Target, an EF-hand domain-containing protein from Streptomyces: MSQTFLERKIARCFDLLDRNSDGDLSRDDCVALARAAADASGFAAESADARRVHDAYIRLWEVLLAPMDSDGNGRISRDEYVTAVTGLSADPDGYADSLGVAVDAFVEAGDADRDGRLSQPEFWALYRATFPSLGREEIVDAFRHLDRNGDGHLTRQELSQSIREYLLSEDVNAPGNWFLGRVDI

Starting minibinder: MLEDFRDSLREAFLLARRYSGEVDEGEYEEVEALVEGDDDAAAFFIVSVQRGVRRVLEANGGGDPEATSRQVARVWRRWMRRLRARVAARRAQ

Backbone model:
Amino acid sequence: MSQTFLERKIARCFDLLDRNSDGDLSRDDCVALARAAADASGFAAESADARRVHDAYIRLWEVLLAPMDSDGNGRISRDEYVTAVTGLSADPDGYADSLGVAVDAFVEAGDADRDGRLSQPEFWALYRATFPSLGREEIVDAFRHLDRNGDGHLTRQELSQSIREYLLSEDVNAPGNWFLGRVDI
Amino acid sequence: MLEDFRDSLREAFLLARRYSGEVDEGEYEEVEALVEGDDDAAAFFIVSVQRGVRRVLEANGGGDPEATSRQVARVWRRWMRRLRARVAARRAQ
Repeated sequence: MSQTFLERKIARCFDLLDRNSDGDLSRDDCVALARAAADASGFAAESADARRVHDAYIRLWEVLLAPMDSDGNGRISRDEYVTAVTGLSADPDGYADSLGVAVDAFVEAGDADRDGRLSQPEFWALYRATFPSLGREEIVDAFRHLDRNGDGHLTRQELSQSIREYLLSEDVNAPGNWFLGRVDI
Repeated sequence: MLEDFRDSLREAFLLARRYSGEVDEGEYEEVEALVEGDDDAAAFFIVSVQRGVRRVLEANGGGDPEATSRQVARVWRRWMRRLRARVAARRAQ
């Protein structure tokens, strides 16, 4: 049973999000991600900004991730994640709303100055907190390829397009394939 | 590899210096030295200073330049202290 290019990308995303490598994602993992991201952006633990980040990551769990839990045990396995995200590409009416919560979580966490864009230092801090096993060069390469205008910032639209390409497209030439660094074809 | 961080660091410095003369080129040179080889420290300092200064400007609304200057200096000194502590801890390892 061989994986498609898309399935390999989706599985890689799961593996990078599974920070403790226990093979599952849970609501507690989303809370931990929100805390790590808010800390990296310099938001005080009890601030309105930190609560906003927390709430965005809870929405990510409730809207996108929790429905993938087919047996209701509060944990999403790697196979459940890959199956569910792959299924999003087959439902064009639903996937824009589903992925929007992931984009919102990233923007809320990384946009420390609230200008609707991520500077390279904001992107770095967010990625280091979210994907601690992703290498330094991979983060630099991701930003470089996603910042197509070379202006040192990623808009919400550019981030959204990159996440969509990474998780929903089989196109080996899509610029969003760099969302989590280089992907072997 | 750190060229874009260098530009961002300069921008954060210039933002703070615009409002407080205590933030001078000597402070900038010290920050550059403290973050050398430490991209995590550089990114965190840049993000925290820019956010801190922006919050001061929003709170004061342009109506009190002396309070703005003191508060911006306080933001800069806070993150400088944290950066120095990080370097000291790194050397102890």

All structures and binding effects described here are computational predictions, not laboratory measurements.

## D4N, A43S, F44Y

Together, D4N, A43S and F44Y are predicted to weaken binding relative to the start, which remains the working design. N4 in helix 1 adds a hydrogen bond to target Q120, and S43 in helix 3 stays against target P121 and W124. Y44, however, gives up the phenylalanine's packing with target A40 and G42 and only grazes target D39, a likely source of the loss.

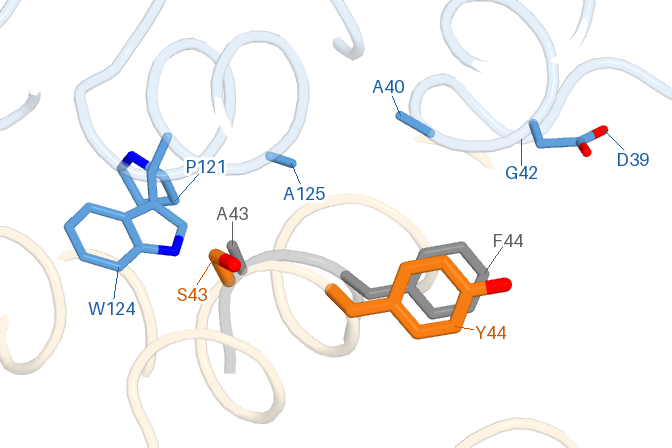
A43S and F44Y near target D39, A40, G42, P121 and W124, with old side chains gray, new ones orange and target residues blue. Here and below, any dashes link polar atoms that lie close in one sampled model; some don't hold up in repeat predictions, and the text doesn't count them.

## F5G, R54L

Pairing F5G with R54L is predicted to diminish binding sharply, and no reliable complex emerges. In the working design, F5 rests against target Q120, P121 and W124, while R54 in helix 3 forms a salt bridge with target D113. Glycine removes the ring and leucine the charge, so either could be responsible.

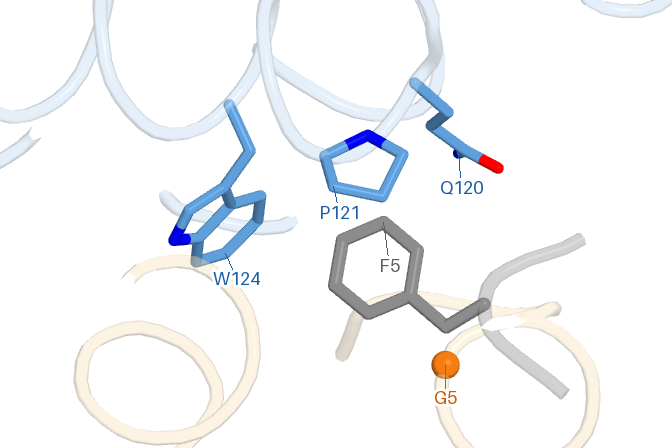
F5G beside target Q120, P121 and W124.

## L2F, F44P

The variant with L2F and F44P is predicted to weaken binding. Where L2 only brushes target R136, F2 reaches target Q120, W124 and V140. P44 loses the contacts with target A40 and G42, and proline may also distort helix 3, plausibly outweighing the added packing.

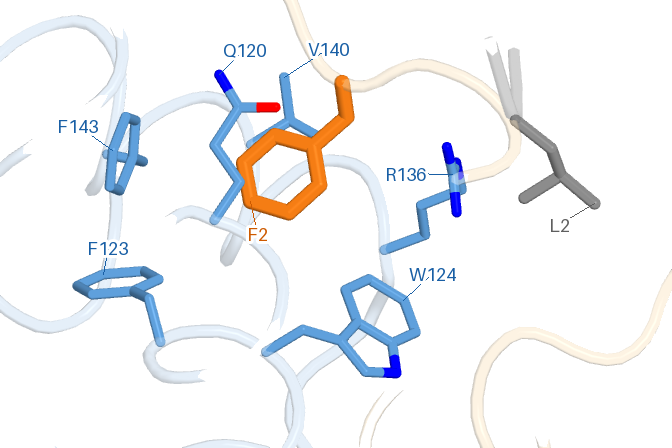
L2F near target Q120, W124, R136 and V140, with the old binder superimposed on the new pose.

## F5Q, S8N, A43R

F5Q, S8N and A43R are predicted to weaken binding greatly, leaving the binder's placement uncertain. All three original side chains touch target P121, and F5 and A43 also meet target W124. These rings probably suit nonpolar partners, and arginine may not fit in the space alanine occupies.

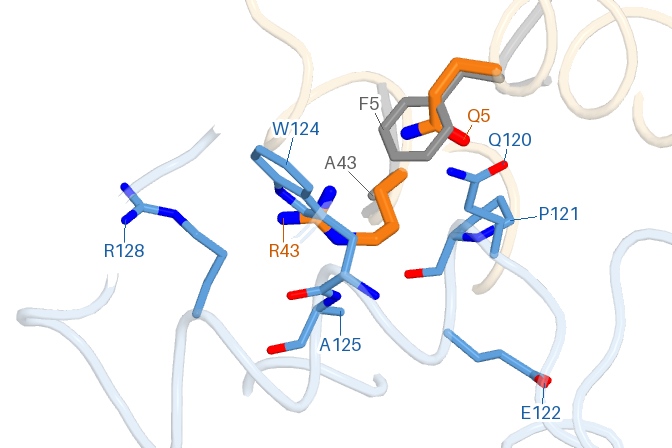
A43R and F5Q near target Q120, P121 and W124, with the variant overlaid on the working design's pose.

## L2Y, D40W, F44M

Combining L2Y, D40W and F44M is predicted to diminish binding severely. The new contacts cannot be assigned with confidence, but the original D40 in helix 3 hydrogen-bonds to target W124 and forms a salt bridge with target R128. Bulky, neutral tryptophan cannot reproduce that arrangement, though the other mutations may also contribute.

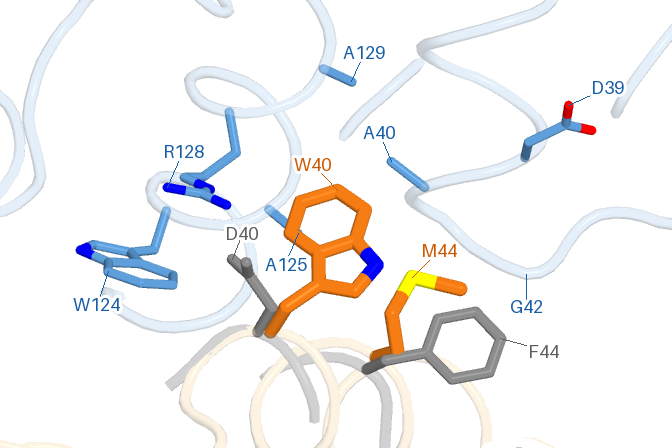
D40W and F44M with target A40, G42, W124 and R128.

## L2F, I46T

L2F with I46T is predicted to weaken binding markedly, and the binder finds no dependable docking position. I46 in helix 3 normally lies against target P121, which smaller, more polar threonine may cover poorly. L2F allows a defined complex alongside F44P, so suspicion leans toward I46T.

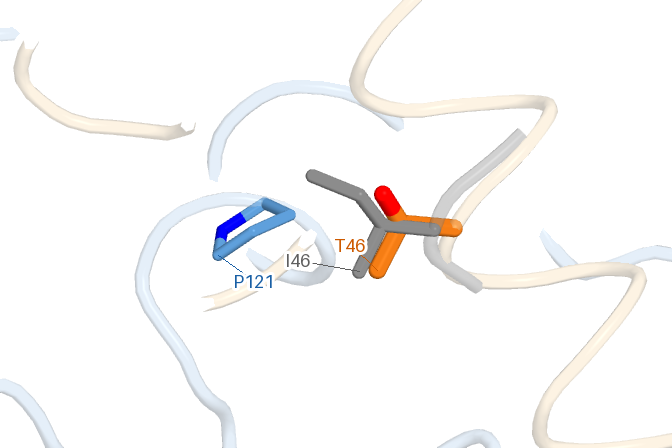
I46T next to target P121.

## F5L, F44Y, W79A

Introducing F5L, F44Y and W79A is predicted to diminish binding greatly, with no trustworthy bound structure. Leucine is hydrophobic but lacks the flat ring that F5 sets against target P121 and W124, and F44Y may again disturb packing at target A40 and G42. W79 in helix 4 has no consistent target contact here, although it could support the binder's fold.

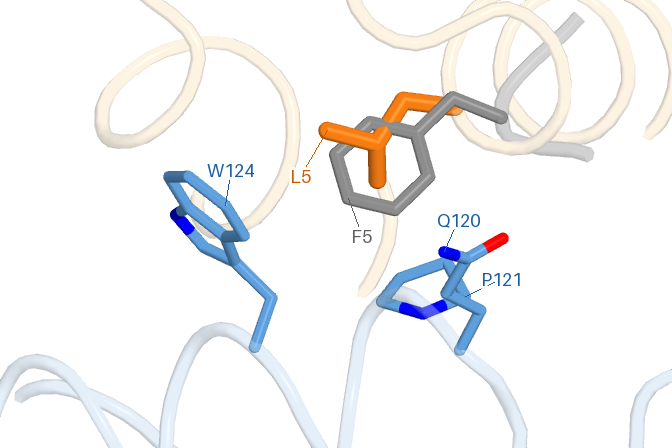
F5L beside target Q120, P121 and W124.

## D4M, E27Q, R55E

D4M, E27Q and R55E are predicted to strengthen binding, and all three enter the working design. Position 4 trades its contact with target Q120 for packing on target W124 and V140, a hydrophobic surface suited to flexible methionine. This is the likeliest source of the gain, although no variant isolates it. Position 27 in helix 2 makes no lasting target contact before or after. R55E replaces a salt bridge to target D49 with neighboring negative charges, so it may be a tolerated cost.

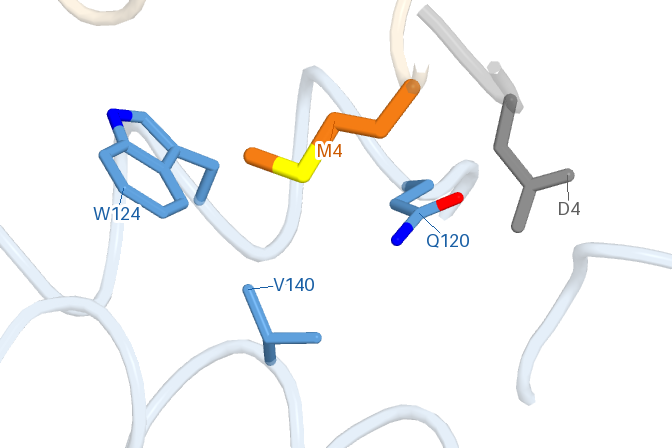
D4M with target Q120, W124 and V140.

## F5Q, F44M, I46R

Against the updated working design, F5Q, F44M and I46R are predicted to weaken binding sharply. The bound arrangement is unresolved. F5 and I46 both contact target P121, so glutamine and arginine probably deprive it of hydrophobic cover, while F44M removes the ring that meets target A40.

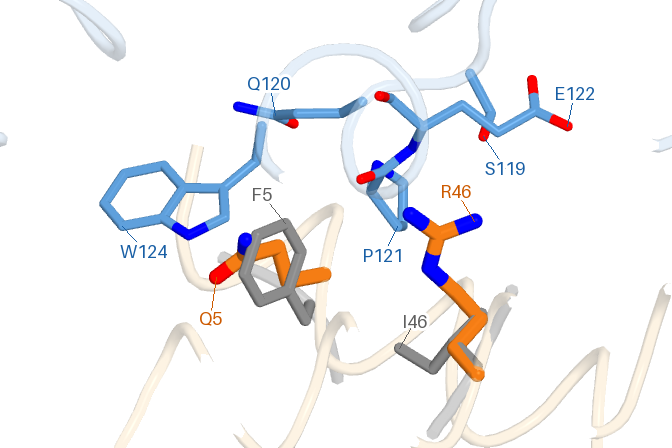
F5Q and I46R around target Q120, P121 and W124, with the variant placed on the working design's pose.

## D40G, A43V, F44V

The set D40G, A43V and F44V is predicted to diminish binding severely and yields no convincing complex. Glycine deletes the carboxylate that engages target W124 and R128, V43 may crowd target P121 and W124, and V44 may fall short of target A40. Glycine and valine are also poor helix formers, which could loosen helix 3.

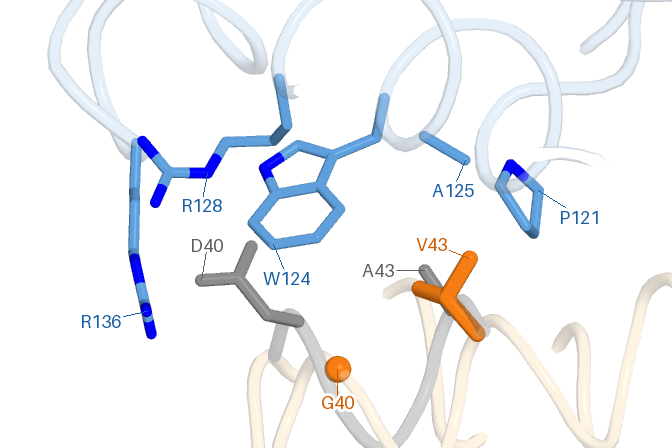
A43V and D40G near target P121, W124 and R128.

## M1Y, A43L, R54D

M1Y, A43L and R54D are predicted to weaken binding greatly, with no reliable placement. M1, in the terminal loop, only skims target R136, so the other mutations are stronger suspects. Leucine may be too large against target P121 and W124. In the current working design, R54 pairs with target D49, hydrogen-bonds to the backbone of target A112 and lies against target D113 and R114. Aspartate there could be repelled by the two acids.

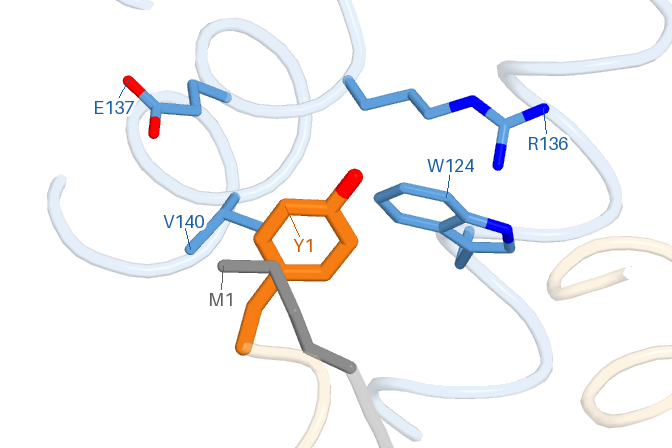
M1Y near target W124, R136, E137 and V140.

## E29R, F44W

E29R and F44W are predicted to boost binding, and both join the working design. W44 keeps the packing on target A40 and adds a hydrogen bond to the backbone of target D39; unlike phenylalanine, tryptophan has a ring NH to donate. Elsewhere, binder D40 gains packing with target R128, and binder W79 with target G42. Position 29 in helix 2 has no stable target contact in either form, making F44W the more plausible contributor.

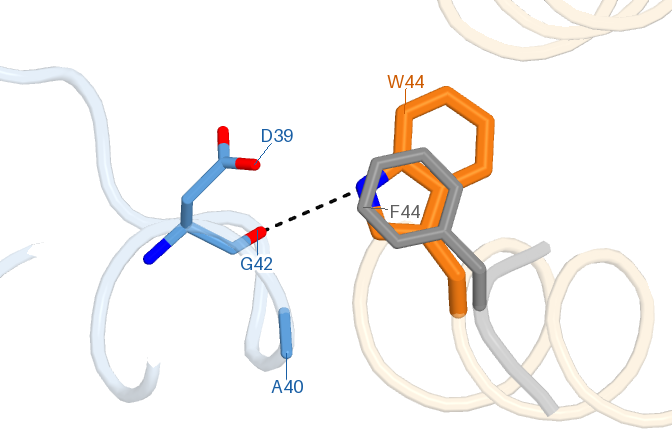
F44W beside target D39, A40 and G42.

## D39S, I46V, R54Y

The helix 3 mutations D39S, I46V and R54Y are predicted to diminish binding steeply. Binder S39 still touches target W124 but loses the salt bridge to target R136. Y54 forfeits the bridge to target D113 and makes only glancing contact there. Since V46 remains against target P121, the two missing charge pairs offer the simplest explanation.

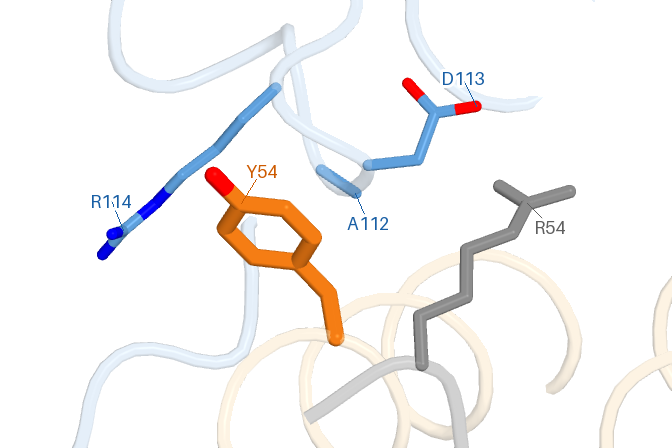
R54Y with target A112, D113 and R114.

## M4L, F5M, D40N

A variant carrying M4L, F5M and D40N is predicted to weaken binding markedly. L4 retains target W124 and V140 and adds Q120, whereas M5 retains target P121 and W124 but loses Q120. N40 preserves the hydrogen bond to target W124 but neither the salt bridge nor the packing with target R128. This suggests that the charge at position 40 matters, though losing the F5 ring may matter too.

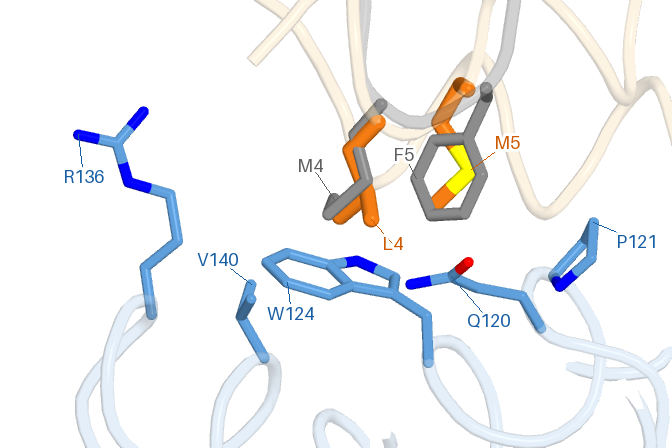
M4L and F5M near target Q120, P121, W124 and V140.

## F5E, V47I

F5E plus V47I is predicted to diminish binding sharply. E5 loses target P121 and scarcely reaches target Q120 and W124, and binder W79 parts from target G42. I47 in helix 3 keeps valine's contacts with target S41, P121 and E122, so the exchange of an aromatic ring for a charge at position 5 is the likelier cause.

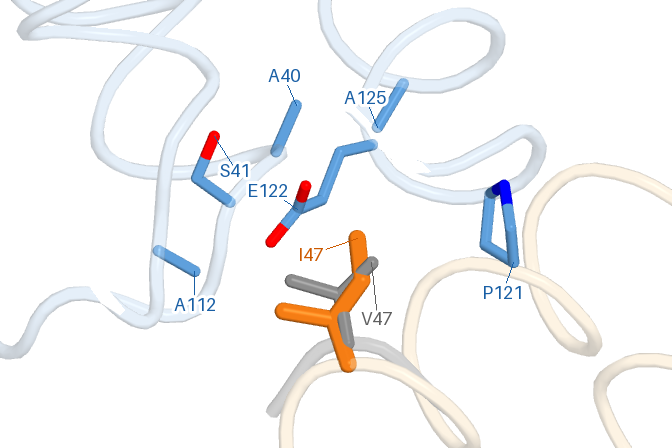
V47I among target S41, P121 and E122.

## F5I, D39E, A43E

F5I, D39E and A43E are predicted to weaken binding severely, and the complex is too uncertain to show new contacts. Isoleucine removes the ring beside target P121 and W124, while E43 would bring bulk and charge to the same surface. Binder E39 stays acidic, but its extra length could misalign the salt bridge to target R136.

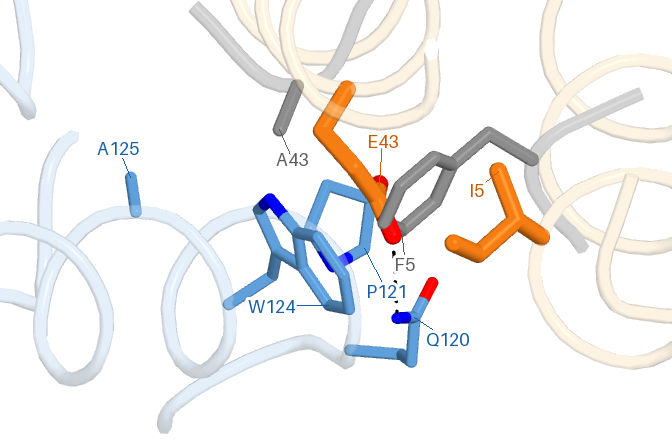
A43E and F5I near target Q120, P121, W124 and A125.

## What the predictions favor

The best design overall carries D4M, E27Q, E29R, F44W and R55E, which together are predicted to strengthen binding greatly over the start, with a confidently modelled interface.

Final sequence: MLEMFRDSLREAFLLARRYSGEVDEGQYREVEALVEGDDDAAAWFIVSVQRGVREVLEANGGGDPEATSRQVARVWRRWMRRLRARVAARRAQ

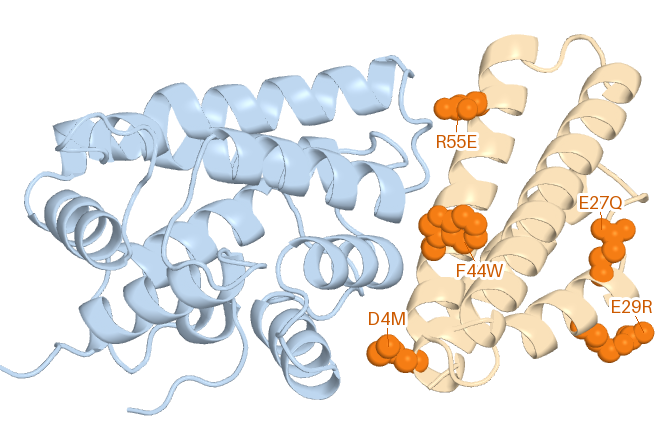
The final complex, with the target pale blue, the binder pale orange and side chains that differ from the start as orange spheres.

The predictions favor hydrophobic cover over target P121, W124 and V140: methionine at binder position 4, phenylalanine at 5, a small alanine at 43, and aliphatic side chains at 46 and 47, with S8 also touching target P121. At 44 they favor tryptophan, which both packs against the target and hydrogen-bonds to its backbone.

Around this core, they favor matched charges, with binder D39 facing target R136, binder D40 facing target R128 and binder R54 facing target D113. Binder R51 adds hydrogen bonds to the backbone of target S41 and G42.

Every variant combines mutations, so preferences at single positions remain inferences. The pattern nonetheless argues against replacing F5, enlarging A43, putting polar or charged residues at 46, placing proline or tyrosine at 44, or removing the charges at binder positions 39, 40 and 54.